Target, a Burkholderiales protein annotated as a hydrogenase (possibly a single domain): MCIGIPMQISRIEPGHAQCLGRGQTRRINTALVGRLQPGDWVLVFIDSAQELLSPERAQEINATLDLMEAALQGEAHDLSVGFALPSAMSQADMAALCGAPHP

Starting design, a 71-residue minibinder: SDEEAEQFVLNLVKPIVKKARRAMREGGLTREQGIRRMIRHLELALPYFPEDSTTYQGLMEYIRAFRRALQ

Folding the sequences together gives this model.
């Protein structure tokens, strides 16, 4: 499975770009993607840009990465009790998560 | 461990659900839009985990449950 992070182009070079993202500046191989400009977002895996991202898509991926980082830091930010995997939840409890009224 | 993987899944899903529910109450999202937003975040997280991992399986349980809620 291909895993990557969004990075923003700061400077274009032949076959490469200087990119910023998630607190890092990296020189990224851009041979797999087409025409790029400074300010464009790309999905970066290892040292290669995999695809061009819209700003909206880049934001979605970054927001998901932020959520995963917070989840890895554990229960310090978890103020709720009673969440369980769906297999351990009643159908009514699952419906409540999805915004349905109580049965 | 399996317990740590389950806790990670719950720690990820909980804020996703809270944000979507707030958007449905206050932000004008329909129920369908809120559920699709929750699924989208989980789908974006899924490739970061091996398919045979407890984490992947827990994320997929939620994705499947939310997809059923759209039916």
């Amino acid at each position: 499975m291909c895993i990557g992070i969004p990075m923003q182009i700061s400077r274009i070079e032949p076959g490469h770009a200087q990119c910023l993202g998630r607190g890092q500046t990296r020189r990224i191989n851009t041979a797999l993607v087409g025409r790029l400009q400074p300010g464009d977002w790309v999905l970066v895996f290892i040292d290669s840009a995999q695809e061009l991202l819209s700003p909206e898509r880049a934001q979605e991926i970054n927001a998901t990465l932020d959520l995963m980082e917070a989840a890895l830091q554990g229960e310090a930010h978890d103020l709720s009790v009673g969440f369980a995997l769906p297999s351990a939840m009643s159908q009514a409890d699952m419906a409540a998560l999805c915004g349905a009224p109580h049965p | 461990s399996d317990e740590e993987a389950e806790q990670f899944v719950l720690n990820l899903v909980k804020p996703i659900v809270k944000k979507a529910r707030r958007a449905m109450r206050e932000g004008g999202l329909t129920r369908e839009q809120g559920i699709r937003r929750m699924i989208r975040h989980l789908e974006l997280a899924l490739p970061y985990f091996p398919e045979d991992s407890t984490t992947y399986q827990g994320l997929m349980e939620y994705i499947r449950a939310f997809r059923r809620a759209l039916q």

The site was largely hydrophobic. One target helix presented Ile61, Thr64, Leu65, Leu67, Met68, Ala71 and Leu72, with charged Arg57 and Glu60 at one end and the N-terminal Ile3 nearby. A second stretch ran from the loop around Phe83 and Leu85 through Pro86 to Met94, Leu97 and Cys98. The binder met these surfaces with three helices. All structures and binding effects described here were computed, and none was measured.

## Mutant 1: I35L

I35L, in the binder's second helix, left computed binding about level with the starting design, the first baseline. Leucine lay against the target's Cys98 just as isoleucine had, although binder Val17 lost touch with the target's Leu97. Either branched hydrocarbon seemed adequate here, and the edit was not kept.

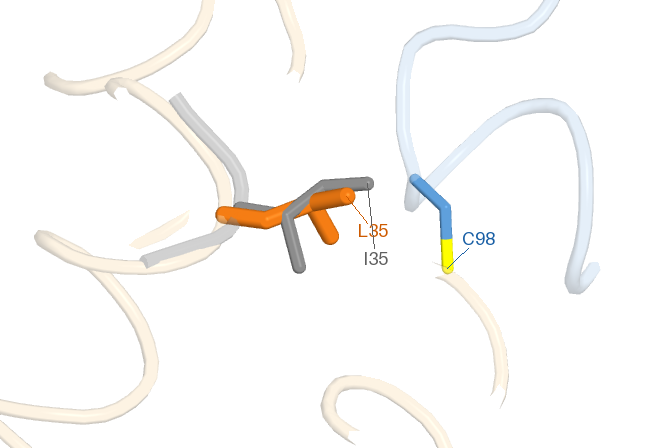
I35L beside the target's Cys98, with the old side chain in gray, the new one in orange and target residues in blue. Throughout, dashed lines are the polar contacts of just the one model drawn; only those that persist from model to model count as bonds in the text.

## Mutant 2: K14Y, H41N, E51A

Together, K14Y, H41N and E51A scored about even with the baseline and were set aside. In the first helix, Tyr14 exchanged lysine's salt bridge to the target's Asp78 and backbone hydrogen bond to Ser80 for packing against His77 and Leu79, keeping Phe83. Asn41, in the second helix, lost histidine's hydrogen bond to the target's Thr64 and its contact with Leu67. Loop position 51 had no stable contact either way. The polar bonds may have mattered little, or the new packing may have compensated.

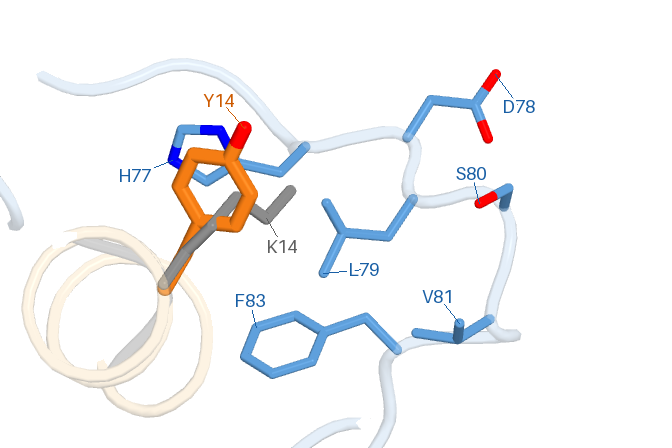
K14Y with the target's His77, Asp78, Leu79, Ser80 and Phe83.

## Mutant 3: F8Y, Y48F

F8Y with Y48F came out ahead in the prediction and became the baseline. Tyr8, in the first helix, retained contact with the target's Ala71 and Leu72 and hydrogen-bonded to the backbone of Met68, where phenylalanine had only packed. Phe48, in the second helix, gave up a hydrogen bond to the target's Gly4 backbone but stayed against Ile3, Leu65 and Met68. That greasy patch may suit a ring without a hydroxyl, though either edit could have supplied the gain.

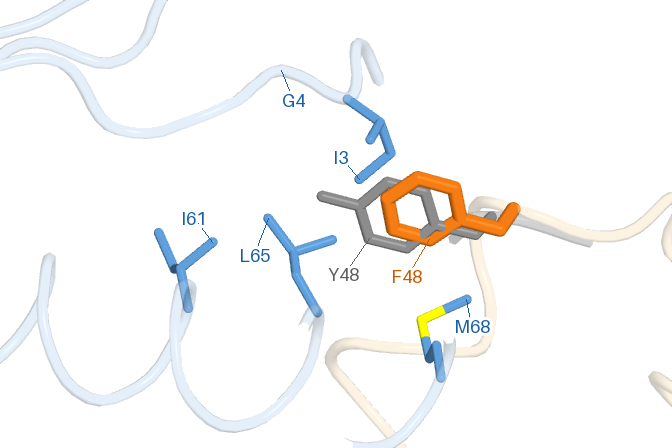
Y48F among the target's Ile3, Gly4, Ile61, Leu65 and Met68.

## Mutant 4: K14T, K19M, P47I

With K14T, K19M and P47I, computed binding went down sharply. In this baseline, Lys14 had touched the target's Phe83 and hydrogen-bonded to the Asp78 backbone, whereas threonine reached only Val81. Further along the first helix, Met19 picked up the target's Leu67, and in the second, Ile47 met Ile3 as proline had. Binder Leu10 and Val17 also came away from the target's Leu79 and Phe83, respectively. A looser fit to that loop might explain the drop, but no single edit could be blamed.

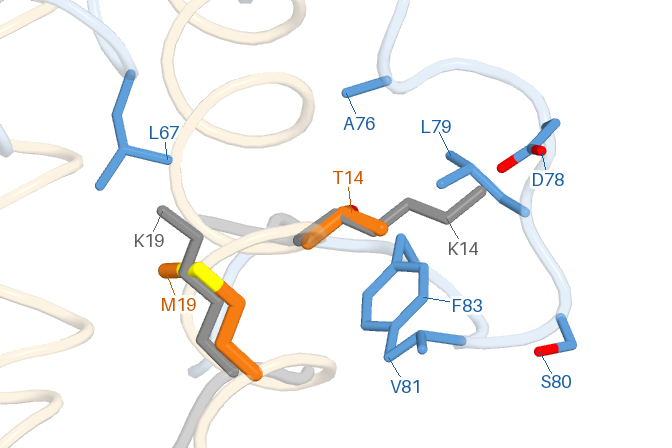
K14T and K19M near the target's Leu67, Asp78, Leu79, Val81 and Phe83.

## Mutant 5: Y8F, L44R, D52N

The combination of Y8F, L44R and D52N scored far below the baseline. Leu44, in the second helix, had nestled against the target's Glu60, Ile61 and Thr64. Arginine formed a salt bridge with Glu60, but lost that packing and brought positive charge close to the target's Arg57, probably a poor trade. Phe8 could not hydrogen-bond to the target's Met68, binder His41 lost its bond to Thr64, and loop position 52 stayed clear of the interface.

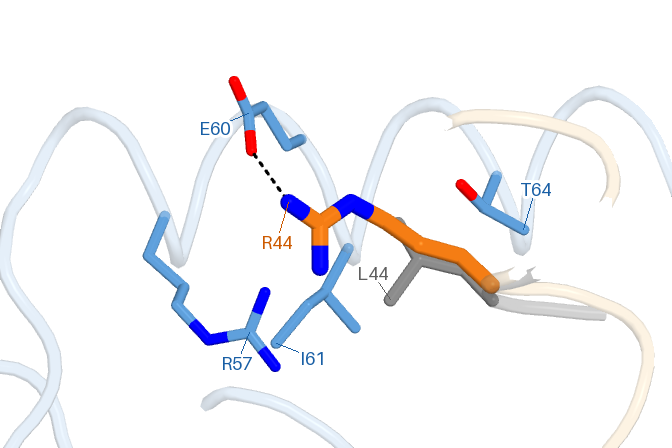
L44R with the target's Arg57, Glu60, Ile61 and Thr64.

## Mutant 6: L12F, L44M, Y62F

L12F, L44M and Y62F finished well behind in the prediction. Phe12, in the first helix, added the target's Thr64 to leucine's contacts with Leu67 and Met68, while Met44 no longer reached Ile61. In the third helix, Phe62 kept the target's Leu85 and Pro86 and gained Phe83, but lost Met94 and the hydrogen bond to the Ala84 backbone. Binder His41 and Ala45 also slipped off the target helix, so the larger ring at 12 or the reshaped side chain at 44 may have disturbed a close fit.

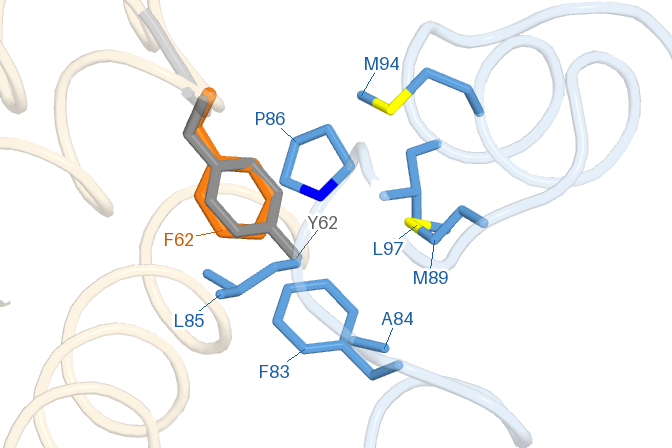
Y62F near the target's Phe83, Ala84, Leu85, Pro86 and Met94.

## Mutant 7: M38R

Computed binding went down with M38R alone. Methionine, in the second helix, had only grazed the target's Leu97 and Cys98, while arginine hydrogen-bonded to the Leu97 backbone. The contacts did not explain the loss, although placing a charge beside nonpolar residues may have cost more than the bond returned.

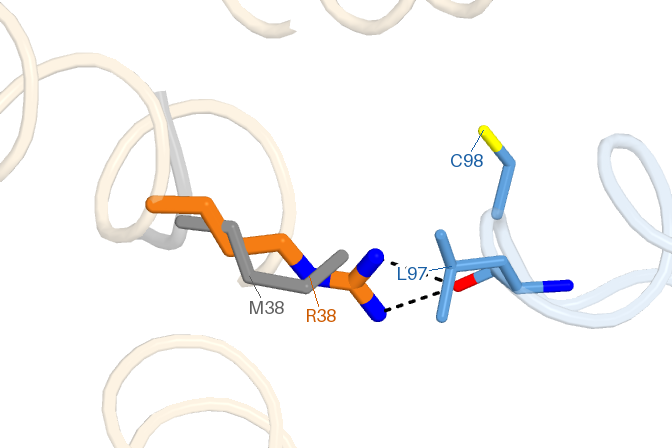
M38R beside the target's Leu97 and Cys98.

## Mutant 8: Y8F, K18R, F48Y

Y8F, K18R and F48Y, which restored both original aromatics, scored below the baseline. Tyr48 regained its hydrogen bond to the target's Gly4, while Phe8 lost the one to Met68 and binder Asn11 lost one to the Ala71 backbone. Position 18, in the first helix, had no lasting contact as lysine or arginine. This supported keeping Tyr8 and Phe48 as a pair, without separating their contributions.

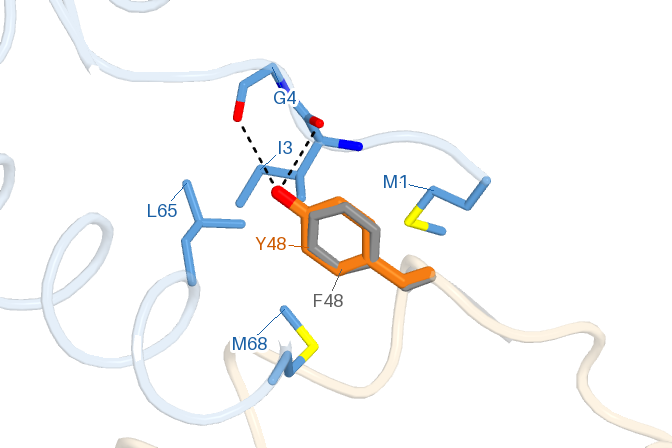
F48Y with the target's Met1, Ile3, Gly4, Leu65 and Met68.

## Mutant 9: M38R, Y62F

Pairing M38R with Y62F produced no clear change in computed binding, and the baseline stood. Arg38 again bonded to the target's Leu97 backbone, and binder Arg21 gained backbone bonds to Ala96 and Leu97. Phe62 stayed on the target's Leu85 and Pro86 without tyrosine's Ala84 bond or Met94 contact. Since M38R alone had scored lower, Y62F appeared to offset it, perhaps because a hydroxyl is costly to bury here.

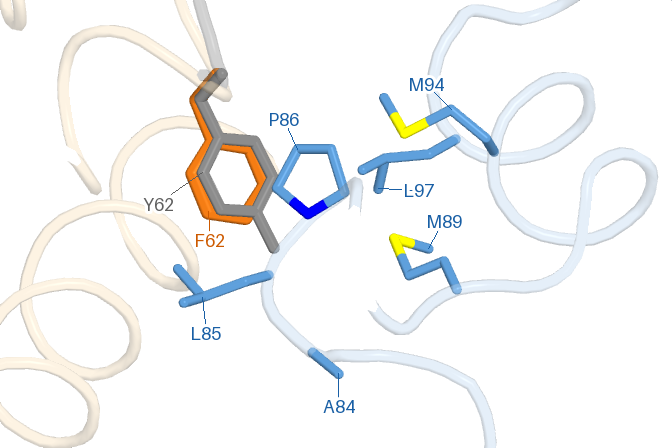
Y62F with the target's Ala84, Leu85, Pro86 and Met94.

## Mutant 10: P15A, F49Y, Y62F

Computed binding went up with P15A, F49Y and Y62F, and all three entered the baseline. Ala15 only brushed the target's Leu67, on which proline had rested, but alanine restores a backbone NH and may have relaxed the first helix. That helix gained contacts from Leu10, Leu12 and Lys19 to the target's Leu85, Ala71 and Leu67, respectively. It lost Leu10's contact with Leu79 and the hydrogen bonds from Tyr8 and Lys14. Loop residue Tyr49 covered the target's Met68 as phenylalanine had, and Phe62 again kept Leu85 and Pro86 without the Ala84 bond. The credit could not be divided among the edits.

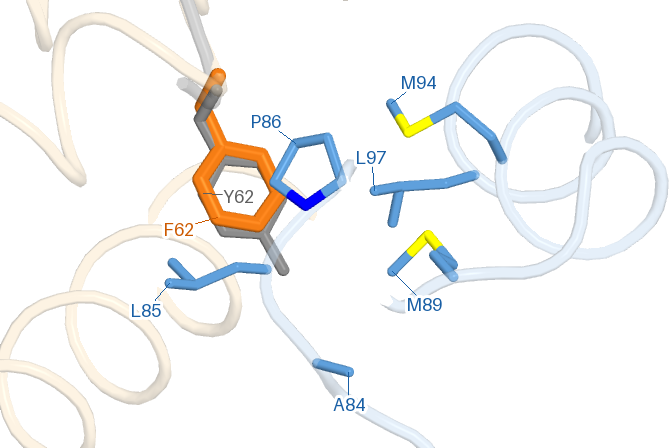
Y62F against the target's Leu85 and Pro86, with Ala84, Met94 and Leu97 also drawn.

## Mutant 11: Y8W, R31E

Y8W plus R31E fell far behind in the prediction. Tryptophan added the target's Met68 to tyrosine's contacts with Ala71 and Leu72, but binder Leu12 lost Ala71, possibly through crowding. In the second helix, Glu31 replaced arginine's hydrogen bond to the target's Cys98 backbone with one to Ala100. Cys98 ends a helix, where exposed carbonyls generally favor a positive side chain, so the charge reversal was another plausible cause.

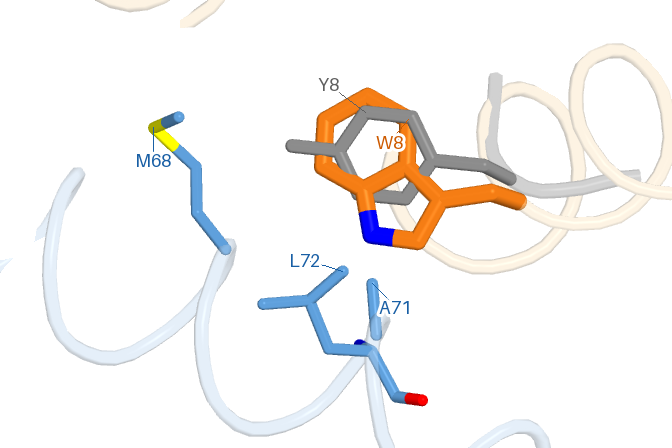
Y8W with the target's Met68, Ala71 and Leu72.

## Mutant 12: A15L, F62Y

A15L and F62Y scored roughly level with the baseline and were not carried forward. Leu15 reached the target's Ala70, Ala71 and Ala76, well beyond alanine's glancing touch on Leu67, and Tyr62 recovered the Ala84 backbone bond. The added contacts brought no predicted gain, so either both edits were nearly neutral or their effects cancelled.

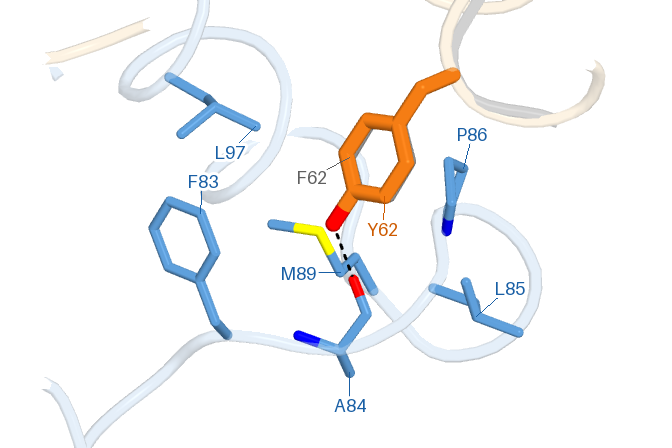
F62Y near the target's Phe83, Ala84, Leu85 and Pro86.

## Mutant 13: R31K, R40Y, L44N

Three second-helix edits, R31K, R40Y and L44N, sent computed binding steeply down. Lys31 kept the charge but missed arginine's bond to the target's Cys98. Tyr40 made no stable contact, removing a salt bridge to the target's Glu60 along with a repulsion from Arg57. Asn44 hydrogen-bonded to the target's Arg57 and Thr64 but no longer packed against Glu60 or Ile61. Its new bonds apparently could not cover the combined losses.

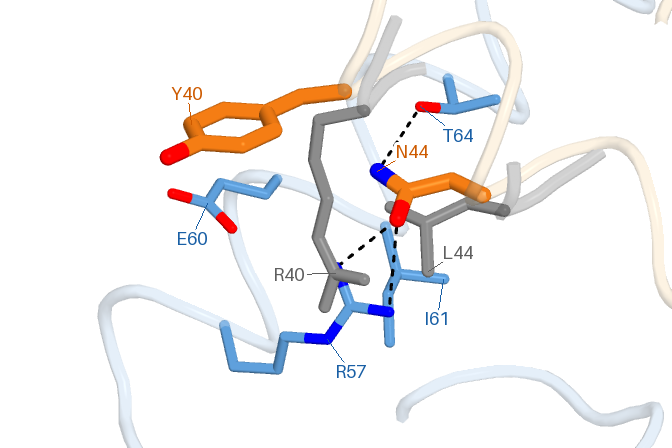
L44N and R40Y with the target's Arg57, Glu60, Ile61 and Thr64.

## Mutant 14: K14A

On its own, K14A scored above the baseline and replaced it. Lysine had by now no polar bond to the target, and alanine preserved its contacts with the target's Leu79 and Phe83. Binder Val17, Leu44 and Phe62 gained the target's Leu79, Met1 and Phe83, respectively, while binder Glu61 lost Leu85. Replacing an unpaired charge with a small, helix-favoring residue probably let the nonpolar surfaces settle together.

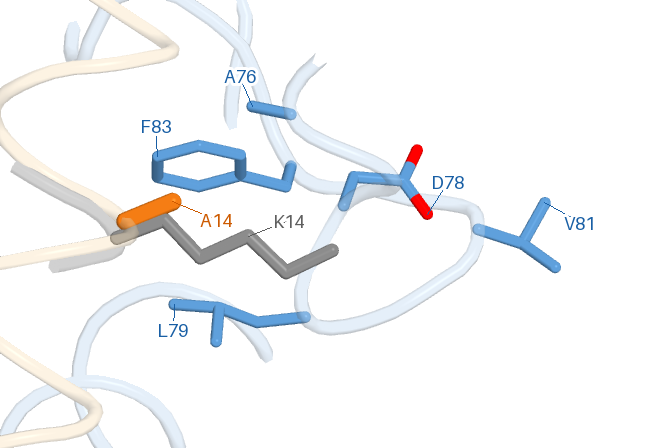
K14A with the target's Asp78, Leu79, Val81 and Phe83.

## Mutant 15: H41Y

H41Y came out behind in the prediction. Tyrosine touched the target's Ala63, Thr64 and Leu67 but lacked histidine's hydrogen bond to Thr64. Farther away, binder Arg31 and Ala69 both lost the target's Cys98. Asn41 had also lacked the Thr64 bond in a mutant that scored level, so tyrosine's bulk may have mattered more than the missing bond.

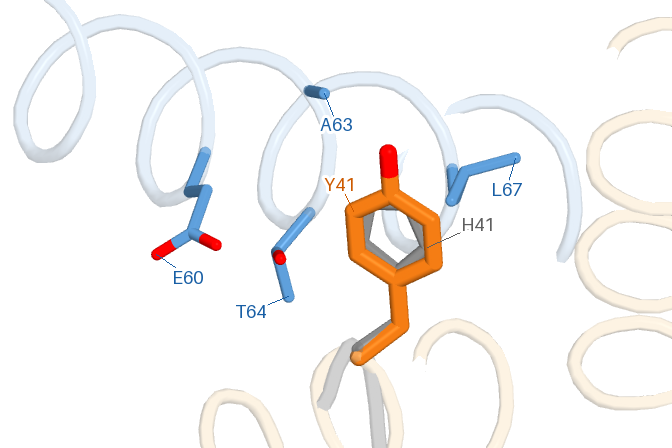
H41Y beside the target's Glu60, Ala63, Thr64 and Leu67.

## Mutant 16: R21Q, F62M

Under R21Q and F62M, computed binding dropped a long way. Gln21, in the first helix, lost arginine's bond to the target's Ala96 backbone, and Met62 held none of phenylalanine's contacts with Phe83, Leu85 and Pro86. The binder shifted position, pulling its Glu6 off the target's Leu85 and its Leu10 off Ala84 and Leu85. A rigid ring at 62 may have anchored this side, though the loss at 21 could also have contributed.

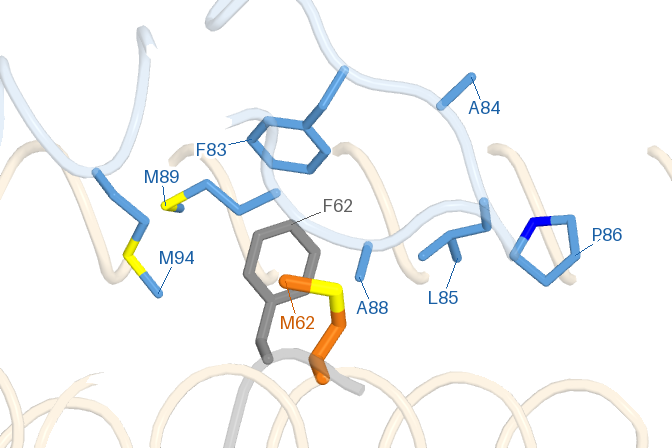
F62M with the target's Phe83, Ala84, Leu85 and Pro86.

## Mutant 17: V17W, L44R

V17W with L44R scored far below the baseline. Val17, in the first helix, had fitted against the target's Leu79 and Leu97, and Leu44 against Met1, Glu60, Ile61 and Thr64. The mutant could not be placed reliably on the target, so its contacts were unknown. An oversized ring and a charge on a packing surface were both plausible causes.

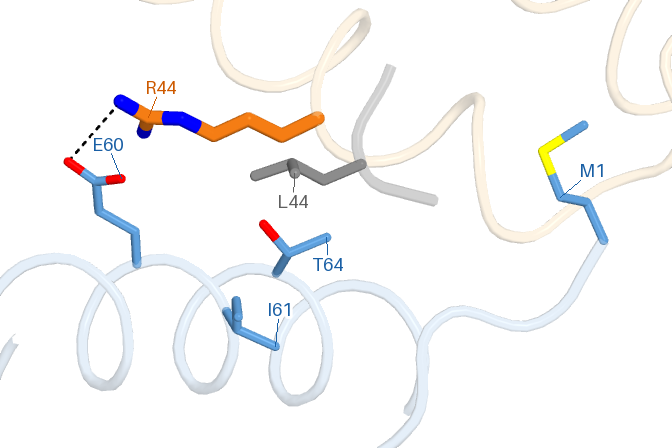
L44R near the target's Met1, Glu60, Ile61 and Thr64.

## What the predictions favor

The best design was mutant 14, carrying F8Y, K14A, P15A, Y48F, F49Y and Y62F. Its predicted binding was far above that of the start, and its interface was modelled with confidence.

Final sequence: SDEEAEQYVLNLVAAIVKKARRAMREGGLTREQGIRRMIRHLELALPFYPEDSTTYQGLMEFIRAFRRALQ

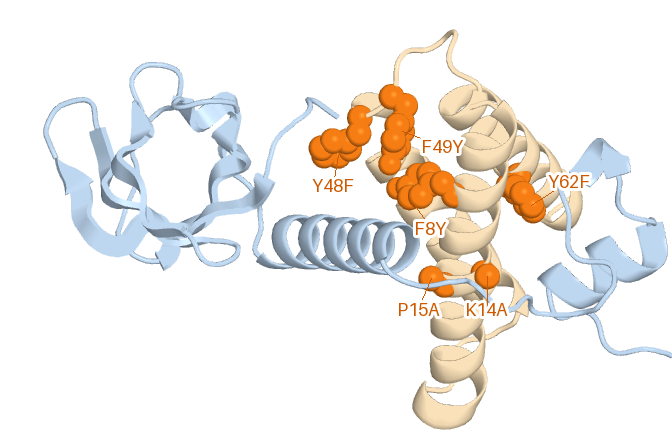
The final complex, with the target in pale blue, the binder in pale orange and side chains that differ from the start as orange spheres.

The predictions favored close nonpolar packing on both parts of the site. Along the target helix, that meant binder Tyr8 at Ala71 and Leu72, Leu12 at Leu67 and Met68, Phe48 at Ile3 and Leu65, and Leu44 at Ile61 and Thr64. Every mutant replacing Leu44 scored far lower, though each carried other edits. Across the target's Leu79 to Cys98 stretch, they favored alanine at binder position 14, the only gain from a lone edit, with a compact Val17 and an aromatic ring at 62. Position 15 accommodated alanine or leucine, and 35 isoleucine or leucine.

Around this core, the best design retained binder Arg21 and Arg31 at the target's backbone near Ala96 and Cys98, Arg40 at Glu60, and His41 at Thr64. The predictions argued against arginine at 38 and tyrosine at 41 and, less directly, against larger rings at 8, 12 and 17 or an acid at 31. They also discouraged trading hydrophobic fit for a new hydrogen bond or salt bridge.